User: The target is a BrnT family toxin from Treponema.

Target sequence: MERNTEFVYLDTFVWDTDKNELNKKKHGGVSFELASRVFNDPLLYNVYDYSHSDDEYREKYIGKIEGHYIVSVIATDRDNLIRLISARKADKMEVRCYEENAKRIQSY

Starting nanobody, numbered sequentially: DVQLVESGGGLVQAGGSLRLSCAASGFKFSFGPMYWGRQAPGKGREWVSGINYGGTSAAYASSVKGRFTISRDNAKNTLYLQMNNLKPEDTALYYCARQNPESEPPDYYWGQGTQVTVSS

The predicted pose of the binder on its target:
């Protein structure tokens, strides 16, 4: 008996429910629901993630979630939706990258 | 190829209004924030406003807050800046900008700009 993969669609985001559960287990309870909120940050840092780009480009997004820590998100384009692949609390270097970019955007 | 093409500038009297547009292509417009900046004669570039991917959260420089409204239409790949109650100090070349994810640290794409001139 085969089980269907369930996808969640929220706004412009999509993810696999099983991968969301694995991500929460692997990354200290960080959910894709929470991670999607990083995109509300107008100072969002983003770079291509070339380390996985055989057939599809992945992007790393680093943003601040209101009332929470800075989150690092790996995502890709799937049918013009942002497919969340993994998410975790940003590490020290990623936080620095985010903060330096935010200062360059806001010269005030 | 990334392109950002601004339009809607012109000469306007103080107190007047203009609406700027920025037509974007060559990247996934709806996946990230967009910005407006400006450069007045003899001055460096300054940030004016930014808006998140979905158009639900915006930020403004203090000098324009309450007078300017940033918005976007993701179906048309277009960014807007509604400018009301314009002042002579708003005179500048206005350009839209997008973070370039191909470099680390990221550079920015910007267009050639559209001139706004506010007469007293």
């Amino acid at each position: 008996m085969e089980r269907n993969t369930e996808f969640v669609y929220l706004d412009t985001f999509v993810w696999d429910t099983d991968k969301n559960e694995l991500n929460k287990k692997k990354h200290g309870g960080v959910s894709f629901e929470l991670a999607s909120r990083v995109f509300n940050d107008p100072l969002l840092y983003n770079v291509y993630d070339y380390s996985h780009s055989d057939d599809e480009y992945r992007e790393k997004y680093i943003g601040k979630i209101e009332g929470h820590y800075i989150v690092s998100v790996i995502a890709t384009d799937r049918d013009n939706l942002i497919r969340l692949i993994s998410a975790r609390k940003a590490d020290k270097m990623e936080v620095r990258c985010y903060e330096e970019n935010a200062k360059r955007i806001q010269s005030y | 190829d990334v392109q950002l093409v601004e339009s809607g500038g012109g000469l306007v009297q103080a107190g007047g209004s203009l609406r700027l547009s920025c037509a974007a292509s060559g990247f996934k417009f709806s996946f990230g924030p967009m910005y407006w900046g400006r450069q007045a004669p003899g001055k460096g570039r300054e940030w004016v406003s930014g808006i998140n991917y979905g158009g639900t959260s915006a930020a403004y420089a203090s000098s324009v807050k309450g007078r300017f409204t940033i918005s976007r239409d993701n179906a048309k790949n277009t960014l807007y800046l509604q400018m009301n109650n314009l002042k002579p100090e708003d005179t500048a070349l206005y350009y839209c900008a997008r973070q370039n994810p191909e470099s680390e640290p990221p550079d920015y794409y910007w267009g050639q700009g559209t001139q706004v001139t506010v007469s007293s």

Reply: Every structure and outcome here reflects a computed view of the interface, not a laboratory measurement.

User: Does N52Q/E104A give stronger binding than the starting nanobody?

Reply: No, predicted binding weakens. In CDR2, Q52 still touches target N40 and also reaches F39. In CDR3, alanine gives up E104's hydrogen bond to target Y45 and its packing on V47, while binder P33 loses contact with target P42. The missing glutamate is a plausible cause, but the two mutations are not tested separately. The starting design remains the current lead.

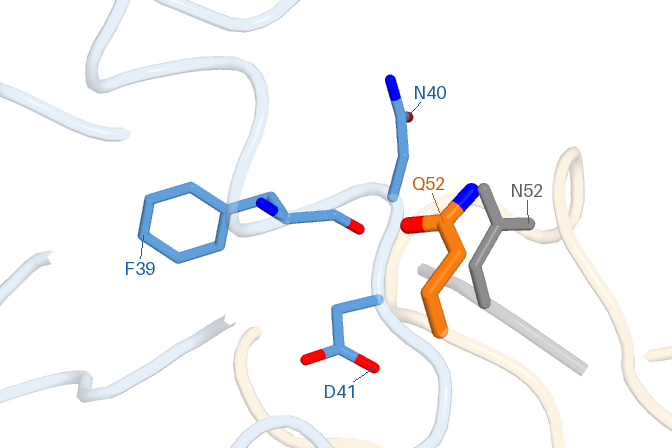
N52Q beside target F39, N40 and D41, with the old side chain gray, the new one orange and target residues blue. Only one of the repeated predictions is pictured each time, with dashes for its possible hydrogen bonds; the discussion ignores those that don't recur across predictions.

User: Would the binder hold the target more firmly with F31S/Y53F?

Reply: No, far less firmly, by prediction. In the current lead, CDR1's F31 rests against target D77, N80, L81 and I82, while CDR2's Y53 hydrogen-bonds to target D11 and lies on T12, F13 and F39. The mutations remove a ring and a hydroxyl, respectively. The variant cannot be placed reliably on the target, so its contacts and each mutation's share of the loss are unknown.

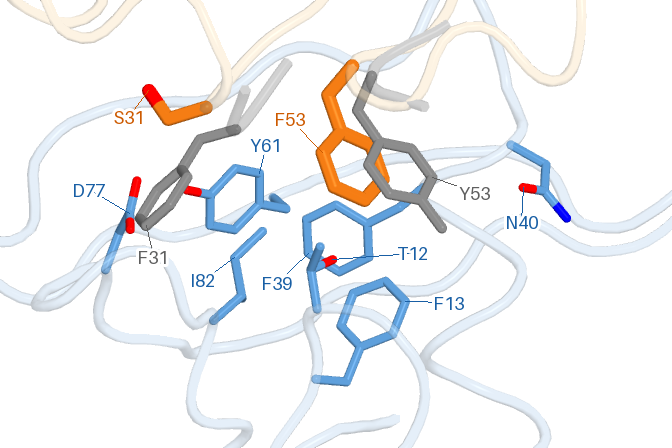
F31S/Y53F with target T12, F13, F39, D77 and I82.

User: What happens to binding in the G50M variant?

Reply: It is predicted to go up. Glycine at this CDR2 position makes no lasting contact, whereas methionine reaches target P42, L43 and I105. Its flexible, nonpolar side chain probably fills unused space against this hydrophobic patch. Binder N52 also gains a hydrogen bond to the backbone of target N40. G50M is carried forward.

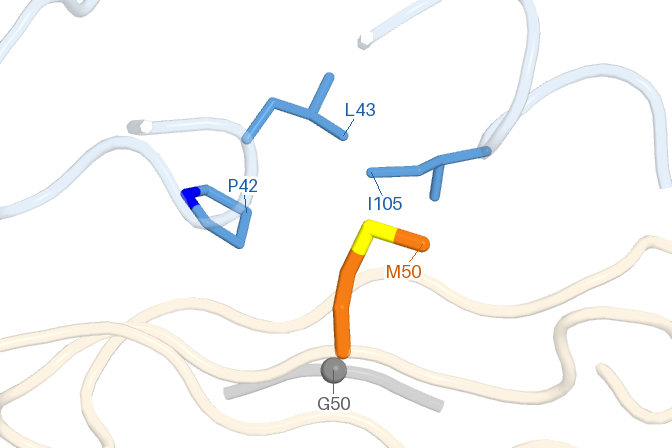
G50M beside target P42, L43 and I105.

User: Evaluate the effect of K28T/Y53W on affinity.

Reply: Predicted affinity falls sharply. In CDR1, K28 packs against target D77, forms a salt bridge with it and hydrogen-bonds to N80; threonine offers only a hydrogen bond to D77. Binder W53 stays on target T12, F13 and F39 and adds hydrogen bonds to N40 and the F39 backbone, but binder M50 loses target P42. The lost charge pair, the bulkier ring or both could be responsible.

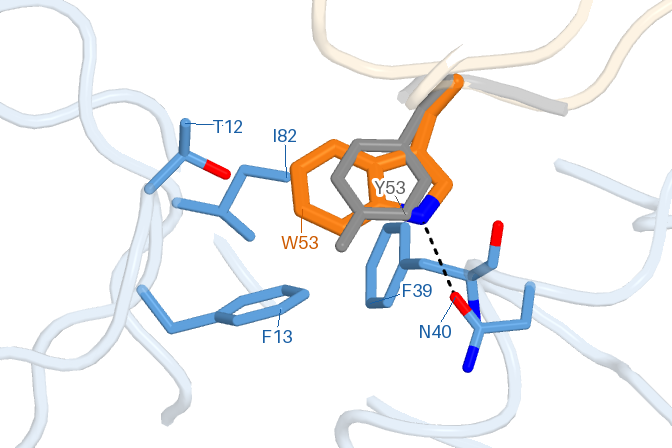
Y53W among target T12, F13, F39, N40 and I82.

User: Will the target be bound less tightly after G54D/S57H?

Reply: No, it is expected to be bound more tightly. Both positions are in CDR2. Residue 54 has no stable contact before or after. S57 only grazes target N40 and P42, whereas histidine settles against N40, suggesting that its ring bridges a gap. Both mutations join the current lead.

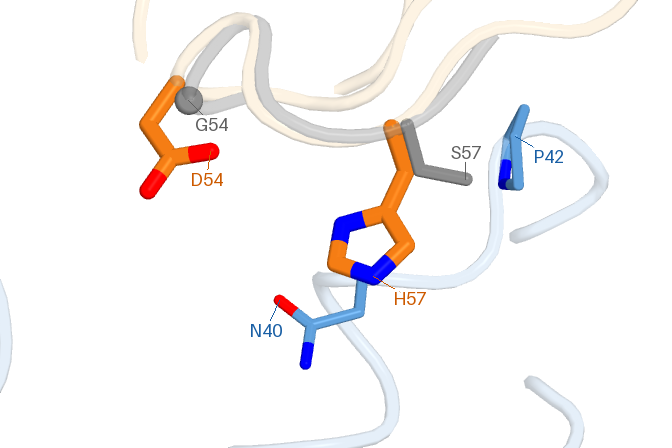
G54D/S57H near target N40 and P42.

User: Does H57S bring stronger binding than the current lead?

Reply: No, modelled binding weakens. Serine again only brushes target N40 and P42. Because binder D54 stays in place, this reversal isolates a benefit from histidine, probably through its packing on N40. H57 is retained.

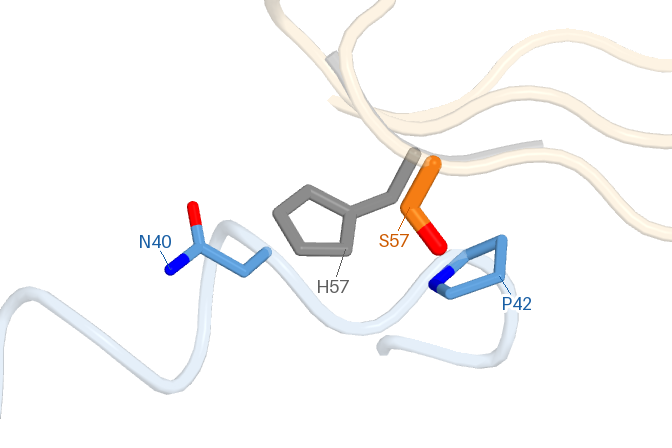
H57S beside target N40 and P42.

User: Would P106D give the binder a firmer hold?

Reply: No, the predicted hold is looser. In CDR3, P106 lies against target Y45 and N101, and its backbone hydrogen-bonds to R104. Aspartate trades these for packing and a salt bridge with R104, and binder E104 loses target V47. The new charge pair apparently cannot make up for proline's fit and rigidity.

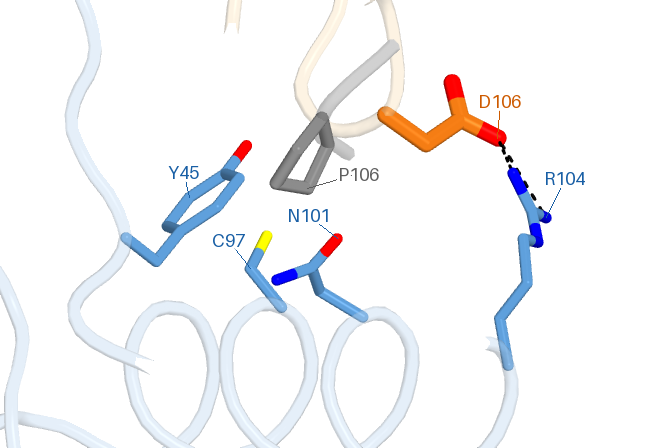
P106D with target Y45, C97, N101 and R104.

User: What happens to binding with P33G?

Reply: It goes down in the prediction. CDR1's P33 sits against target P42 and L44, and glycine keeps neither contact. Elsewhere, binder E46 reaches target Y108, binder H57 reaches target P42, and binder N52 hydrogen-bonds to the target's F39 backbone. These gains seem insufficient to replace the nonpolar packing, and P33 stays.

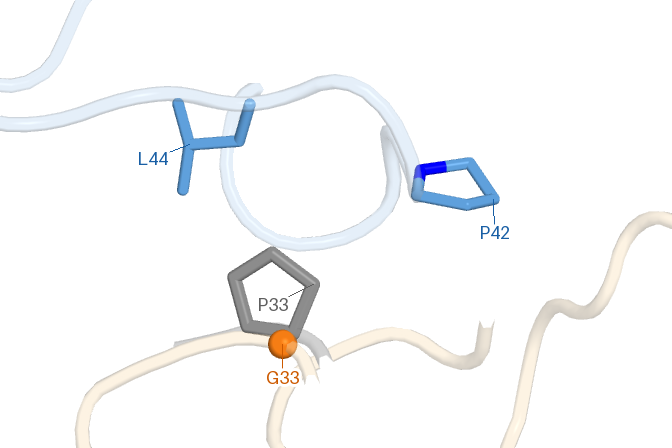
P33G beside target P42 and L44.

User: How does N52S/E104D affect affinity?

Reply: There is no discernible effect on computed affinity. Binder S52 still touches target N40. Binder D104 keeps the hydrogen bond to target Y45 and the contact with V47, though it no longer packs against Y45 or C97, and framework E46 gains target Y108. Compared with N52Q/E104A, this suggests that shorter side chains are acceptable when the main contacts survive. The current lead is unchanged.

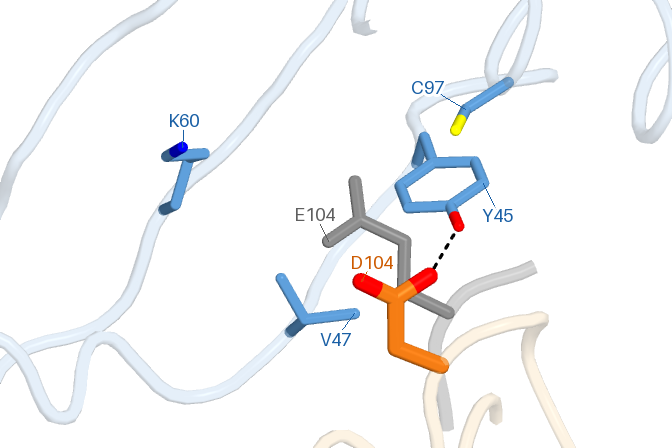
E104D with target Y45, V47, K60 and C97.

User: Will F31R loosen the binder's grip?

Reply: Yes, a looser grip is predicted. Arginine forms a salt bridge with target D77 and still touches I82, but gives up phenylalanine's packing against D77, N80 and L81. Despite the nearby acid, this site appears to favor a broad nonpolar ring over a complementary charge.

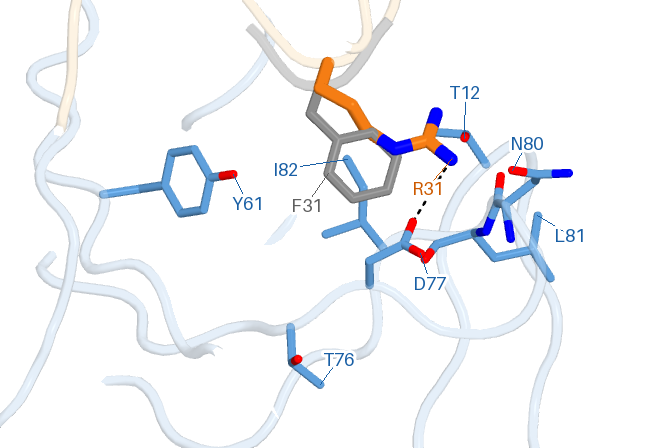
F31R among target D77, N80, L81 and I82.

User: Does F31N strengthen binding?

Reply: No, predicted binding is much weaker. No dependable bound arrangement emerges, so asparagine's contacts cannot be described. A small polar amide probably cannot cover the surface that F31 occupies on target D77, N80, L81 and I82. This also suggests that F31S could have contributed to the earlier large drop.

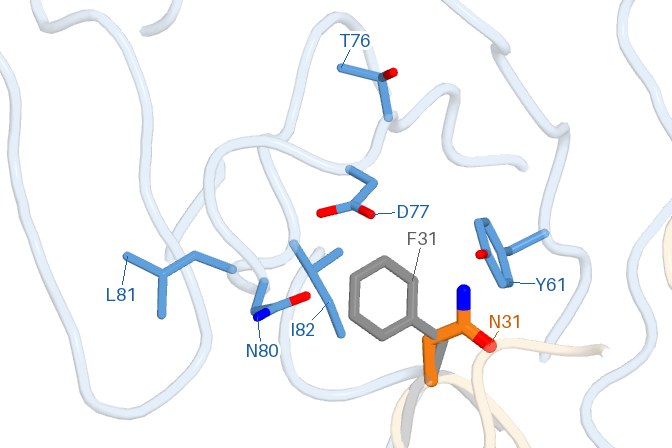
F31N laid onto the earlier design's pose, with target D77, N80, L81 and I82.

User: With Q99N, would the target be held more firmly?

Reply: Yes, more firmly, according to the prediction. Both amides at this CDR3 position touch target Y45 and hydrogen-bond to the N46 backbone. Asparagine replaces packing on N46 with a further hydrogen bond to it, so the shorter side chain may position its amide better. Binder E46 also gains contact with target Y108. Q99N enters the current lead.

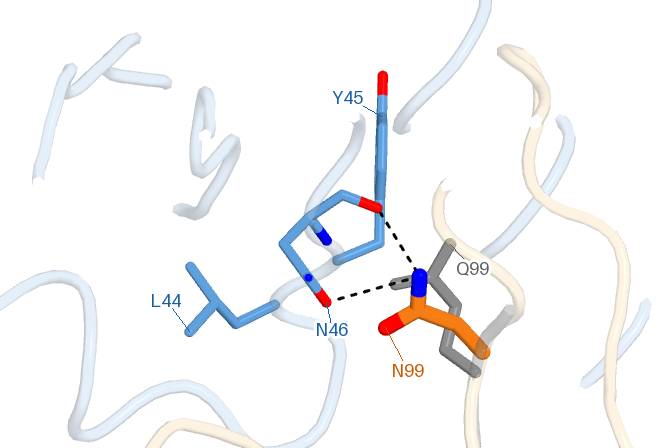
Q99N along target L44, Y45 and N46.

User: What becomes of binding in the E102D variant?

Reply: It is expected to stay put. In CDR3, E102 leans on target Y48 and hydrogen-bonds to Y50. Aspartate keeps only the Y48 contact, which suggests that the hydrogen bond adds little. The mutation is not carried forward.

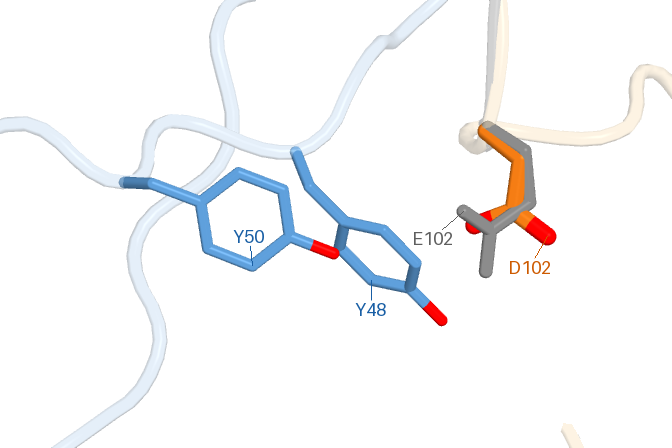
E102D beside target Y48 and Y50.

User: Evaluate what P106G does to affinity.

Reply: Computed affinity decreases. Glycine loses proline's packing against target Y45 and N101, and the backbone hydrogen bond shifts from target R104 to N101. Binder E104 loses its hydrogen bond to target Y45 and its salt bridge with K60, while binder E46 leaves target Y108. Both replacements for P106 disturb E104, so proline may help hold the loop in shape.

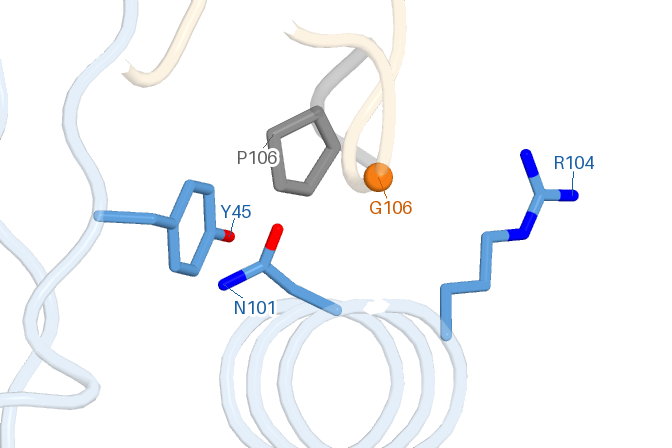
P106G with target Y45, N101 and R104.

User: Will the target be bound less tightly after E102V?

Reply: No, about equally tightly, as modelled. Valine only skims target V47, Y48 and Y50, giving up glutamate's packing and hydrogen bond. Binder N99 also exchanges a hydrogen bond to target N46 for packing. Together with E102D, this suggests that side chain 102 contributes little. The current lead keeps glutamate.

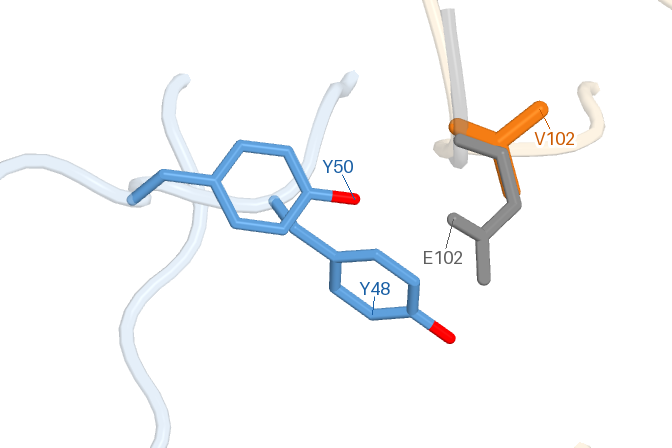
E102V near target Y48 and Y50.

User: Does P101T/P106G produce stronger binding?

Reply: No, weaker binding is predicted. In CDR3, T101 preserves proline's backbone hydrogen bond with target Y48 and its contacts with N46 and V47, but packs against E59 instead of Y48. G106 again loses its packing and hydrogen-bonds to target N101. Binder E102 leaves target Y48, and binder E104 leaves target Y45, although binder P105 and Y53 gain contacts. P106G is unfavorable alone, so the effect of P101T remains unclear.

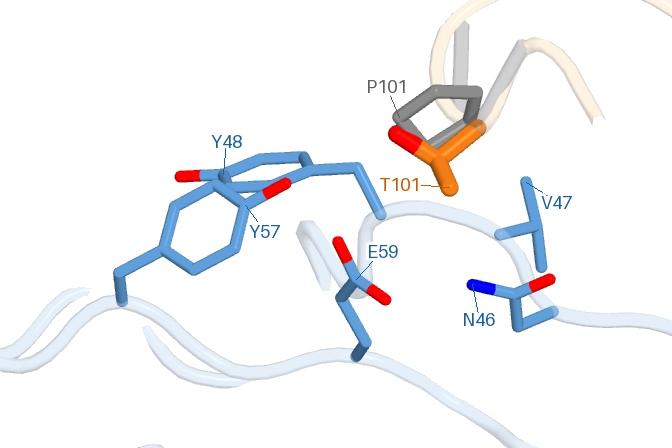
P101T with target N46, V47, Y48 and E59.

User: Would P33V/M50W make the binder hold on more firmly?

Reply: No, the modelled hold is about the same. Binder V33 still meets target P42 and L44, and binder W50 still covers target P42, L43 and I105. Other contacts shift both ways: for example, binder Y35 loses its hydrogen bond to the target's P42 backbone, while binder N52 gains one to the F39 backbone. These nonpolar replacements seem tolerated, at least together, but are not adopted.

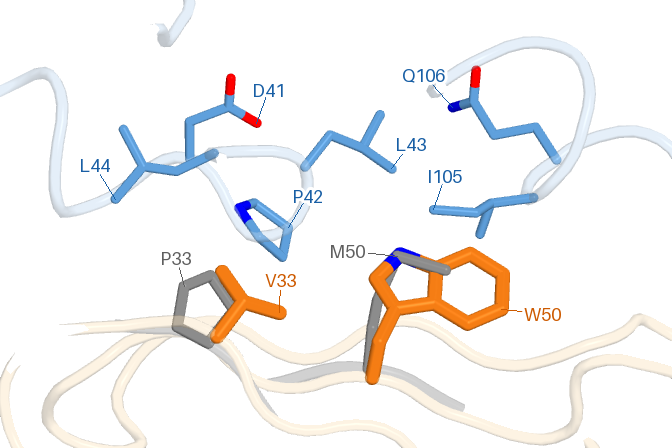
P33V/M50W beside target P42, L43, L44 and I105.

User: What happens to binding with H57Y?

Reply: Predicted binding holds steady. Histidine now touches target N40 and P42, whereas tyrosine touches only P42. Among other shifts, binder W47 gains a hydrogen bond to target Y108 and binder K28 loses one to target N80. Either ring appears to supply packing that serine lacks. H57 stays.

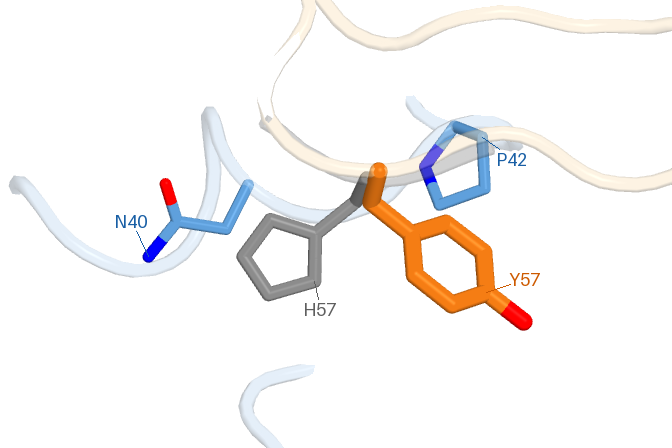
H57Y near target N40 and P42.

User: Assess the effect of N99L on affinity.

Reply: Predicted affinity decreases. Leucine rests against target Y45 and N46, but its side chain cannot reproduce asparagine's hydrogen bonds. Binder P101 packs against target E59 instead of Y48, and binder E104 loses target Y45, although binder E102 gains a hydrogen bond to target Y57. This stretch of target strand seems to prefer a polar partner.

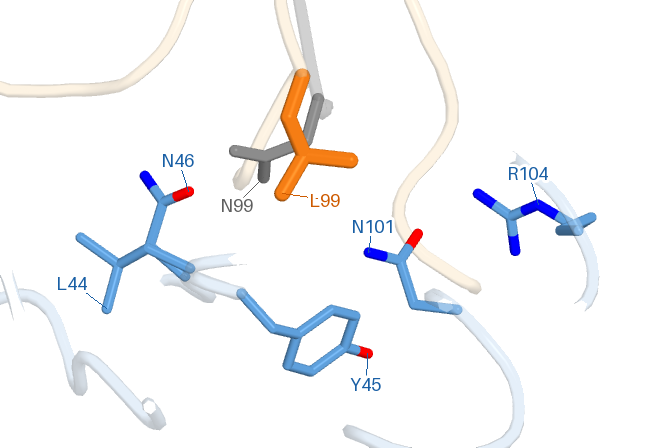
N99L with target L44, Y45, N46, N101 and R104.

User: Which design is best overall, and what does this target want from a binder?

Reply: The best is G50M/G54D/S57H/Q99N, which is predicted to bind far better than the start and has a confidently modelled interface.

Final sequence: DVQLVESGGGLVQAGGSLRLSCAASGFKFSFGPMYWGRQAPGKGREWVSMINYDGTHAAYASSVKGRFTISRDNAKNTLYLQMNNLKPEDTALYYCARNNPESEPPDYYWGQGTQVTVSS

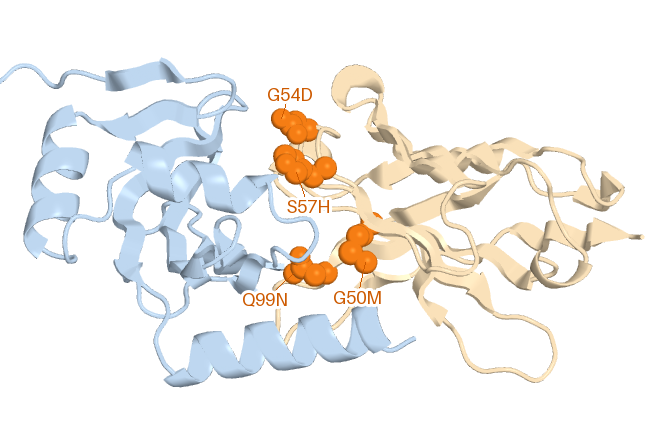
The whole final complex, with the target pale blue, the binder pale orange and side chains that differ from the start as orange spheres.

The predictions favor nonpolar packing supported by well-placed hydrogen bonds. The gains traceable to single positions come from a sizeable hydrophobic side chain at binder 50 against target P42, L43 and I105, a ring at binder 57 beside target N40 and P42, and a short amide at binder 99 bonding to target N46. Binder D54 has no demonstrated role.

They also favor keeping binder F31 against target D77 and N80 to I82, a small nonpolar residue at binder 33 over target P42 and L44, and binder P106 against target Y45 and N101. Binder K28, Y53 and an acid at 104 look worth preserving, though that evidence comes from paired mutations. Position 102 is comparatively permissive.

The predictions disfavor glycine at binder 33 or 106, serine at 57, leucine at 99 and a small polar residue at 31. They also weigh against giving up close packing to gain a salt bridge, as in F31R and P106D.